# Side-chain chemistry at a nanobody interface with a TPR protein

An aspartate, carrying a negative charge among hydrophobic and aromatic neighbours, marked the helical site examined here. It belonged to the tetratricopeptide TPR_2 repeat protein of Chthoniobacter flavus, and the binder was a 113-residue nanobody. Structures and binding outcomes were all computed, and none was measured.

Target sequence: MRLAPEASLGWLILGIVQYDRTRYDNALASLAQAAVLDPRNAMVHQYLGVTIGQKGWYSGAEDEMRKAIELDPSYAQAHFNLAVFYLQRNPPAVELARRHYERALELGAAPDPDVEKSLTPPKQ

Starting nanobody: DVQLQASGGGSVQAGGSLRLSCVASQNISRFLGLGWYRQVPGSQRERVALIANDLTDYAGSVEGRFTISRDNAKNSIYLQMNNLKPEDSAVYYCRAIGFNKYWGQGTQVTVSS

The predicted pose of the binder on its target:
């Protein structure tokens, strides 16, 4: 048996594969196990958040992304994903999304035209 | 939306090497995972390699012989295939995994004994 962080990576891989196959309930179970075995792994929390978001549970998805950012404040992908989830709110939390999107860009994420369109008000 | 264009396939003798490339129309840093799959006629596509941030994983049949990598600046992922065997012959597809999921067009790899 490998050390707990290495076992966590096995569950993370399985979760990603299950996510890829659209088995989101299975992916959640695997990623939850990865989080139990290595709760301070920001990557695990990001994948949890995205998978929760696929089920439409956006508040939980936001919580997991904030947890990933708390564990790794320079995690560009987690800032980007949090911005996307803020835009999924009804109404969209545009200014919160903008702050995290701009942070993601500062951290090396590439611009995303779809996100930028959602952040830009229409011209009159 | 996102387009993935795979290239680098061809015919080689057993023991040879090939390098597959896949270029994305959008920045690959936005994807949660990137990978290579392969398919022989009559079978489902099988995962060959996966890269998620710095985490890599390989099918047991290719471990030690294949290496997945990416170059974010070129929006590209690669599969270096060494010590090729006839059972590696297949159509190889790149895969991008984000909130949405995308397949590339296949590139044929043929390994003769």
């Amino acid at each position: 048996m490998r050390l707990a962080p290495e076992a966590s990576l096995g569950w993370l891989i399985l979760g990603i594969v299950q996510y890829d196959r659209t088995r989101y309930d299975n992916a959640l179970a695997s990623l939850a196990q990865a989080a139990v075995l290595d709760p301070r792994n920001a990557m695990v929390h990001q994948y949890l958040g995205v998978t929760i978001g696929q089920k439409g549970w956006y508040s939980g998805a936001e919580d997991e992304m904030r947890k990933a950012i708390e564990l790794d404040p320079s995690y560009a992908q987690a800032h980007f994903n949090l911005a996307v989830f803020y835009l999924q709110r009804n109404p969209p939390a545009v200014e919160l999304a903008r702050r995290h999107y701009e942070r993601a860009l500062e951290l090396g994420a590439a611009p995303d035209p779809d996100v930028e369109k959602s952040l830009t008000p229409p011209k009159q | 939306d996102v387009q993935l264009q795979a290239s680098g396939g061809g015919s080689v003798q057993a023991g040879g090497s090939l390098r597959l490339s896949c270029v994305a129309s959008q920045n690959i840093s936005r994807f949660l995972g990137l990978g290579w799959y392969r398919q022989v006629p009559g079978s489902q596509r099988e995962r060959v390699a996966l890269i998620a941030n710095d985490l890599t994983d390989y099918a047991g049949s290719v471990e030690g012989r294949f290496t997945i990598s990416r170059d974010n600046a070129k929006n590209s992922i690669y599969l270096q295939m060494n010590n090729l065997k006839p059972e590696d012959s297949a159509v190889y597809y790149c895969r991008a995994i984000g909130f949405n999921k995308y397949w590339g067009q296949g590139t044929q790899v043929t390994v003769s004994s």

Numbering ran sequentially along each chain, without an antibody scheme. The aspartate, target D20, initially formed a salt bridge with binder R95 and a hydrogen bond with binder Y37. The binder's CDR1 loop lay against target Y47 and V50, CDR2 against target L9, L12, I13, I16 and M43, and CDR3 against target Y19, G53 and Q54. Each candidate carried substitutions in the binder and was compared with the parent sequence, the best design up to that point.

1. In this model, L32F+G33R+N53D appeared to leave the binder far worse at binding the target. No reliable bound arrangement emerged. In the parent, CDR1 residue L32 had rested against target Y47 and V50, G33 had grazed target Y47, and CDR2 residue N53 had met target M43. Added bulk in CDR1 or a charge beside the methionine could have been responsible.

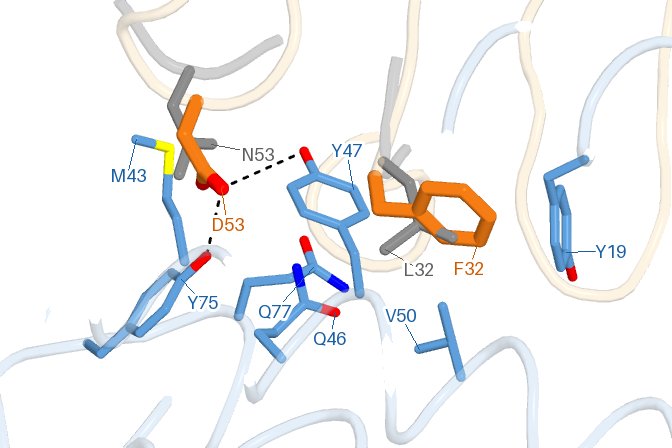
Binder substitutions L32F and N53D near target M43, Y47 and V50, with old side chains in gray, new ones in orange and target residues in blue. Dashes in these pictures mark polar contacts in a single prediction; a bond that most other predictions lack is treated as absent in the text.

2. For R30N+A52S+G98N, the predicted binding verdict was an improvement. Binder position 30 exchanged a salt bridge with target D112 for contact with target A109. In CDR2, the new S52 hydroxyl hydrogen-bonded to target Y47, which alanine had only brushed. In CDR3, N98 kept the backbone hydrogen bond to target Y19 and added a bond to target N81, while binder F99 gained contact with target V50 and F85. These gains plausibly outweighed the lost salt bridge, and the candidate became the parent sequence.

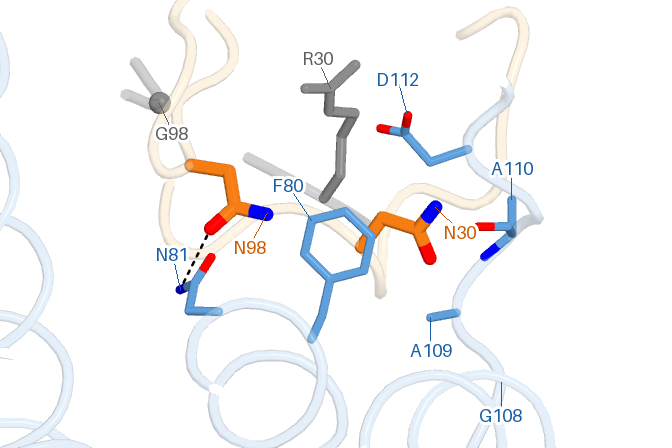
Binder substitutions R30N and G98N with target N81, A109 and D112.

3. With R95Y+F99H applied, binding was predicted to be greatly reduced. The complex could not be modelled with confidence. Tyrosine could not reproduce the salt bridge from binder R95 to target D20, and histidine offered a smaller, more polar ring where binder F99 had covered target V50, G53, Q54 and F85. Either CDR3 change might have sufficed.

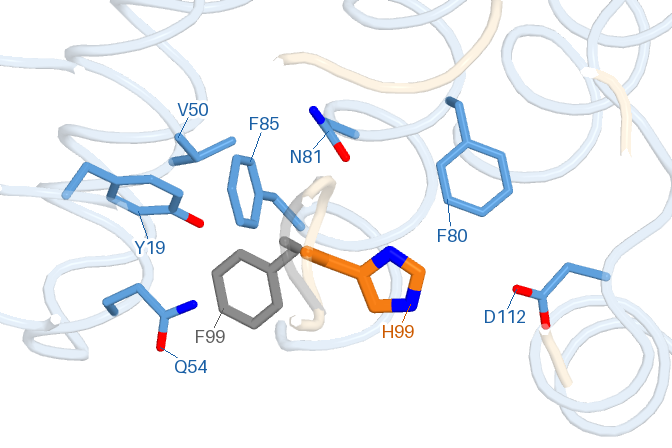
Binder substitution F99H, overlaid on the parent's pose, near target V50, Q54 and F85.

4. The computed outcome of N30V+L32V+R95K+I97N was a strongly destabilized complex. Binder V30 touched target F80 instead of A109, and the shorter V32 kept target Y47 and gained Y19 but lost Q46, V50 and Q77. Binder K95 preserved the salt bridge to target D20, and N97 replaced nonpolar contact with a hydrogen bond to that aspartate. Binder K101 also lost its bond to target Y24. Keeping the charge pair was evidently not enough to offset the other changes.

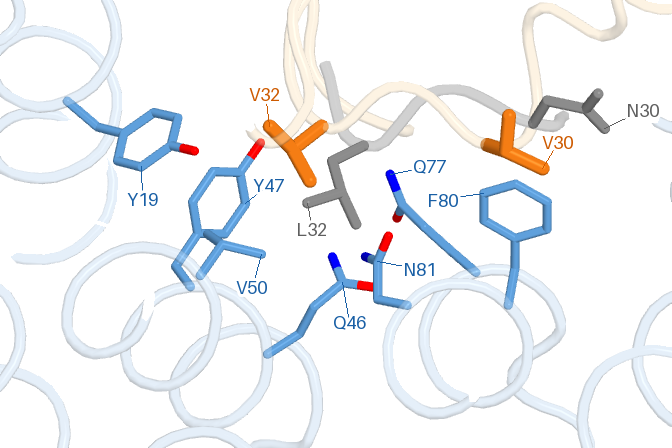
Binder substitutions L32V and N30V among target Y47, V50, Q77 and F80.

5. In the model, N30S+G33S+I97S+F99Y appeared to make the binder better at binding the target. The backbone of binder S30 hydrogen-bonded to target Q77, while S33 made only glancing contact. Binder S97 offered target D20 a hydrogen bond, a natural match for a carboxylate, where isoleucine had simply leaned against it. Binder Y99 kept the ring contacts of phenylalanine and added hydrogen bonds to the backbone of target G53 and Q54. No single substitution could be credited, and all four passed into the parent sequence.

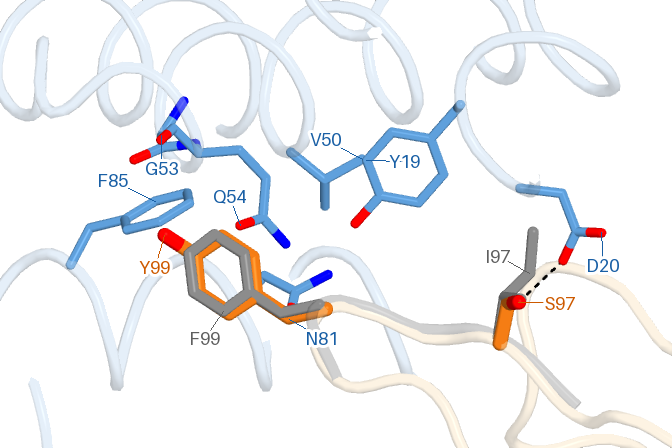
Binder substitutions F99Y and I97S with target D20, G53, Q54 and F85.

6. For Q26P+S30I+S33D, all in CDR1, the predicted verdict was much weaker binding. Binder P26 lost the contact that glutamine had made with target A110, and I30 traded the bond to target Q77 for contact with F80. Binder D33 hydrogen-bonded to target Y47 but brought a negative charge close to target D20. Repulsion between the carboxylates probably contributed.

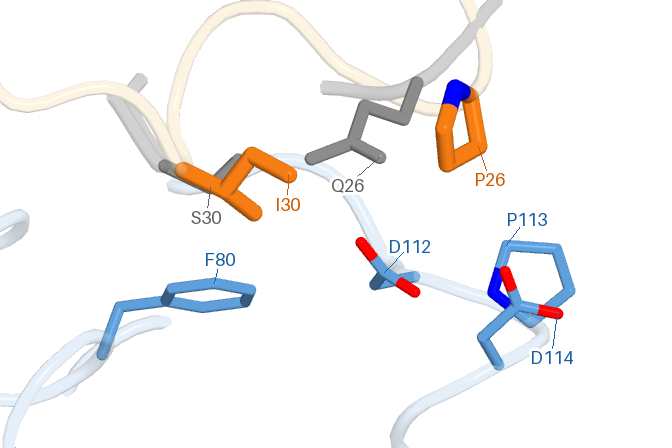
Binder substitutions S30I and Q26P near target F80 and D112, with the parent overlaid on the candidate's pose.

7. With D57T+R95I+S97N+N98Y applied, binding was expected to be reduced. Binder T57 kept target I13 but lost V17, and I95 scarcely reached target D20, forfeiting the arginine's salt bridge and hydrogen bond. Binder N97 still bonded to the aspartate, as serine had, while Y98 touched target F80 and lost the backbone bond to target Y19. The missing charge pair was a likely cost, although it was not isolated.

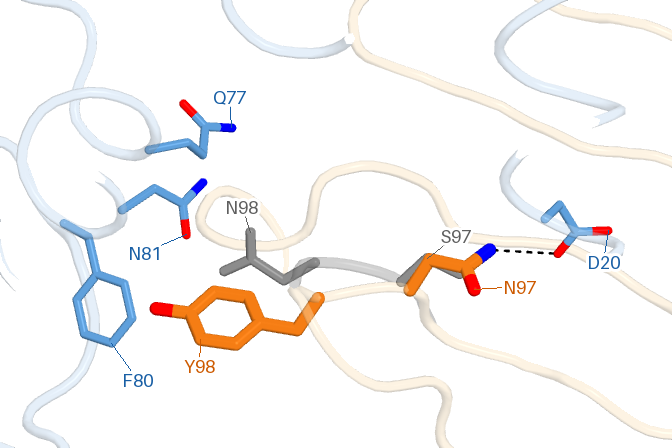
Binder substitutions N98Y and S97N with target D20, F80 and N81.

8. The modelled outcome of L55I+Y99F+K101E was a less stable complex. Binder I55 kept the leucine's hydrophobic partners and added target I13. Binder F99 stayed in place but lacked the tyrosine's bonds to the target backbone. The sharpest change came at binder position 101, where lysine had lain along target Y19, D20, T22 and Y24 and glutamate held no lasting contact. A negative charge presumably suited the surroundings of target D20 poorly.

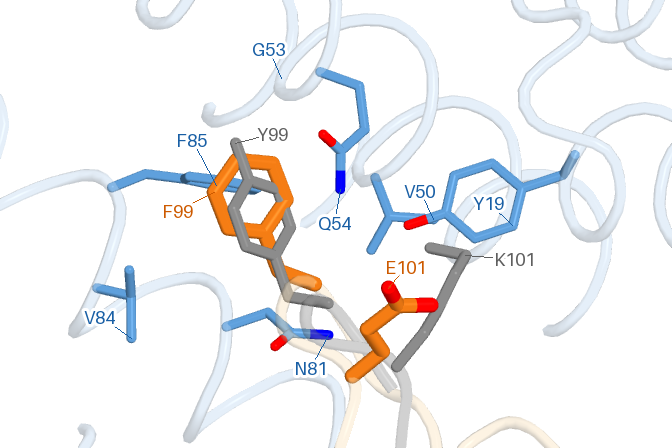
Binder substitutions Y99F and K101E with target Y19, G53, Q54 and F85.

9. In this model, S30N+S33I appeared to improve binding to the target. Binder N30 gave up the bond to target Q77 and hydrogen-bonded to the backbone of target A110. Binder I33 nestled among target I16, Y19, D20 and Y47, where serine had made only slight contact. The branched hydrocarbon seemed to fill an underused, largely nonpolar space, although the asparagine may have shared in the gain. Both substitutions were carried into the parent sequence.

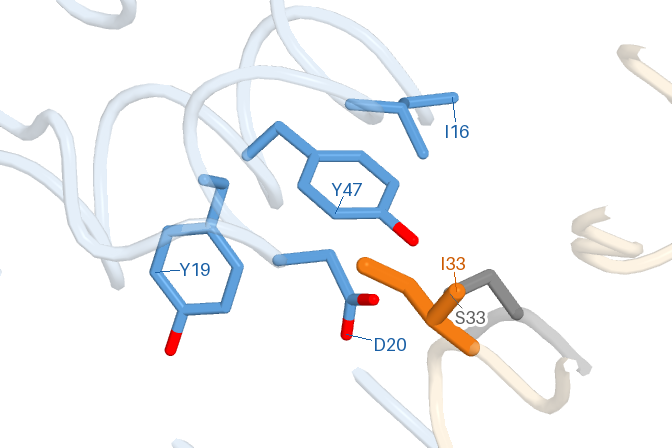
Binder substitution S33I among target I16, Y19, D20 and Y47.

10. For S52G+N53R+D57F, the computed verdict was severely worsened binding. The prediction settled on no dependable pose. Glycine removed the binder hydroxyl that had bonded to target Y47, arginine brought a long, charged side chain toward target M43, and phenylalanine added bulk beside target I13 and V17. CDR2 may have been unable to accommodate these changes together.

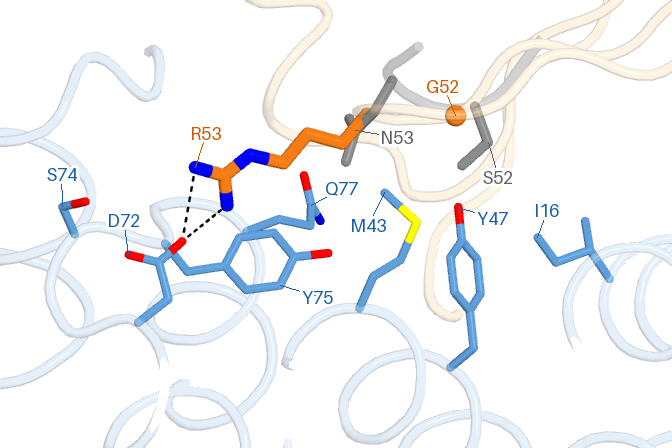
Binder substitutions N53R and S52G near target I16, M43 and Y47.

11. With I33N+S52A applied, predicted binding declined. Binder N33 still touched target I16 and formed hydrogen bonds to target D20 and Y47, but gave up the isoleucine's broader packing. Binder A52 touched target M43 and could no longer bond to target Y47, and binder Y37 lost its bond to target D20. The new polar contacts at position 33 apparently did not repay these losses.

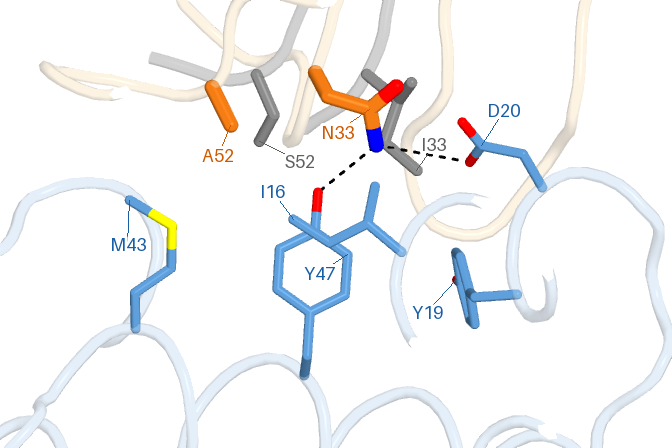
Binder substitutions I33N and S52A with target I16, D20, M43 and Y47.

12. The predicted outcome of I33Y+R95K+K101Q was a greatly destabilized complex. The binder adopted a different pose. Its Y33 lay against target D114, V115 and S118, its K95 paired with target D114 instead of D20, and its Q101 only skimmed target D112. Tyrosine may have been too large for the space isoleucine had filled, while both CDR3 changes altered partners of target D20.

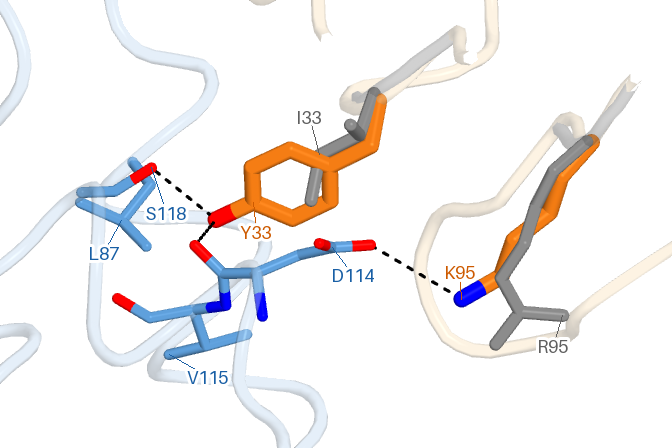
Binder substitutions I33Y and R95K near target D114, V115 and S118, with the parent overlaid on the candidate's pose.

13. In the model, N30V+N53M+N98I appeared to leave the binder much worse at binding the target. Its placement became uncertain. Three binder asparagines, which had met target A110, M43 and Y19 respectively, all became hydrophobic. Valine could not supply the side-chain hydrogen bond at position 30, but the parent's contacts did not readily explain a loss this large.

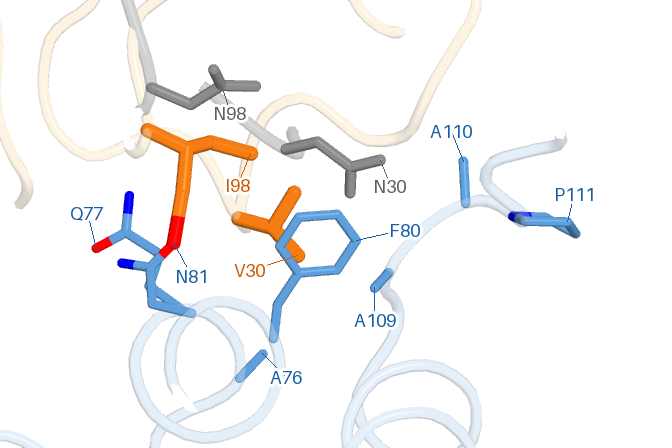
Binder substitutions N30V and N98I near target F80, N81 and A110.

14. For S29Y+L32N+I33A+N53L, the predicted verdict was a steep fall in binding. No trustworthy complex was obtained. Binder L32 and I33 had together covered target I16, Y19, Y47 and V50, and a polar asparagine and a small alanine probably left that surface poorly filled. The larger side chain at binder position 29, previously on the fringe of the site, and the leucine near target M43 could also have contributed.

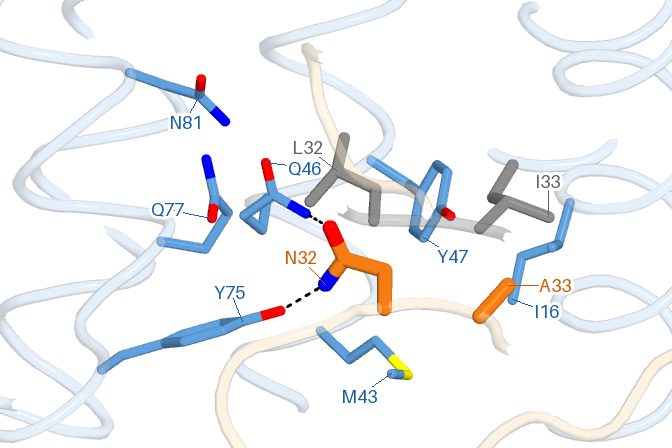
Binder substitutions L32N and I33A near target I16, Q46 and Y47.

15. With L32P+L55I applied, binding was expected to be drastically reduced. The model could not place the binder reliably. Binder L32 had made a backbone hydrogen bond to target Y47, and proline both lacks an amide hydrogen and constrains a loop. Because I55 had kept its hydrophobic contacts in candidate 8, proline was the likelier cause.

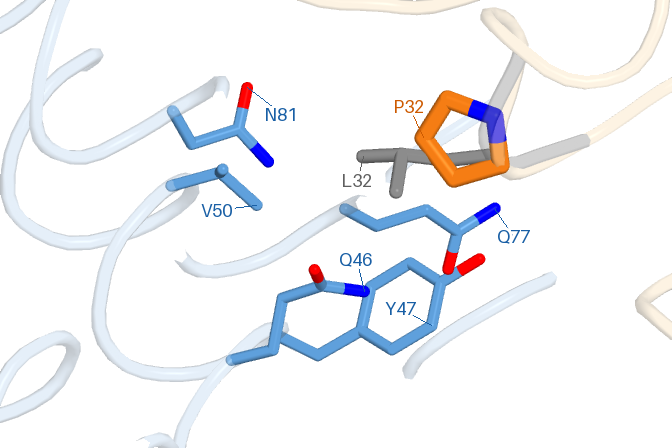
Binder substitution L32P, overlaid on the parent's pose, near target Y47, V50 and Q77.

16. The computed outcome of L32Y+S52R+D57L was a severely destabilized complex. No well-defined binding mode remained. Binder L32 and S52 had both engaged target Y47, so enlarging both plausibly crowded that tyrosine. The effect of leucine at binder position 57, beside target I13 and V17, could not be separated.

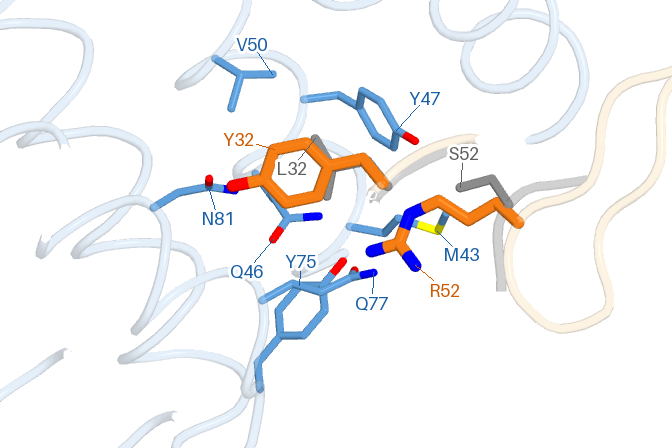
Binder substitutions L32Y and S52R, overlaid on the parent's pose, near target M43, Y47 and V50.

17. In this model, N30Q+F31Q+N98W+Y99N appeared to leave the binder far poorer at binding the target. The predicted arrangement was unreliable. The CDR1 substitutions altered residues that had bonded to target A110 and Q77. In CDR3, tryptophan added bulk at a position bonded to target Y19, and asparagine removed the ring that had covered target G53, Q54 and F85. Both loops may have lost their fit.

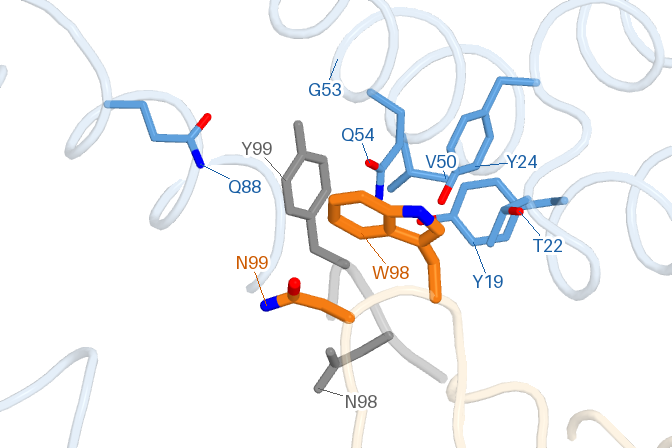
Binder substitutions Y99N and N98W, overlaid on the parent's pose, near target Y19, G53 and Q54.

Candidate 9 was the best design overall. It differed from the start by R30N+G33I+A52S+I97S+G98N+F99Y, had a confidently modelled interface, and was predicted to bind far better.

Final nanobody: DVQLQASGGGSVQAGGSLRLSCVASQNISNFLILGWYRQVPGSQRERVALISNDLTDYAGSVEGRFTISRDNAKNSIYLQMNNLKPEDSAVYYCRASNYNKYWGQGTQVTVSS

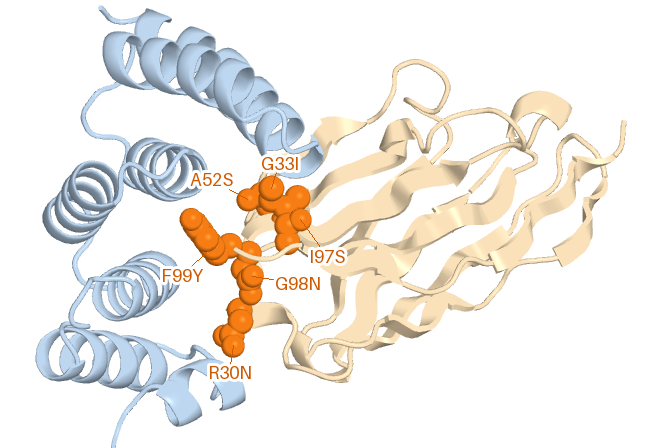
The final complex, with the target in pale blue, the binder in pale orange and the side chains that differ from the start as orange spheres.

The predictions favored a binder that surrounded target D20 with positive and hydrogen-bonding groups: arginine at position 95, lysine at 101, serine at 97 and tyrosine at 37. Beside these, they favored medium aliphatic side chains, binder L32 and I33, over target I16, Y19, Y47 and V50, with binder L55 covering target L9, L12 and M43. At binder position 99 they preferred an aromatic ring against target F85, ideally a tyrosine able to bond to the backbone of target G53 and Q54. Compact polar residues suited binder positions 30, 52, 53 and 98, with serine at 52 bonding to target Y47.

Because substitutions always came in groups, these preferences remained inferences. The predictions disfavored negative charge near target D20, large side chains at binder positions 33 and 52, hydrophobic ones at 30 and 98, and every tested replacement of binder L32, N53, D57, R95 or K101.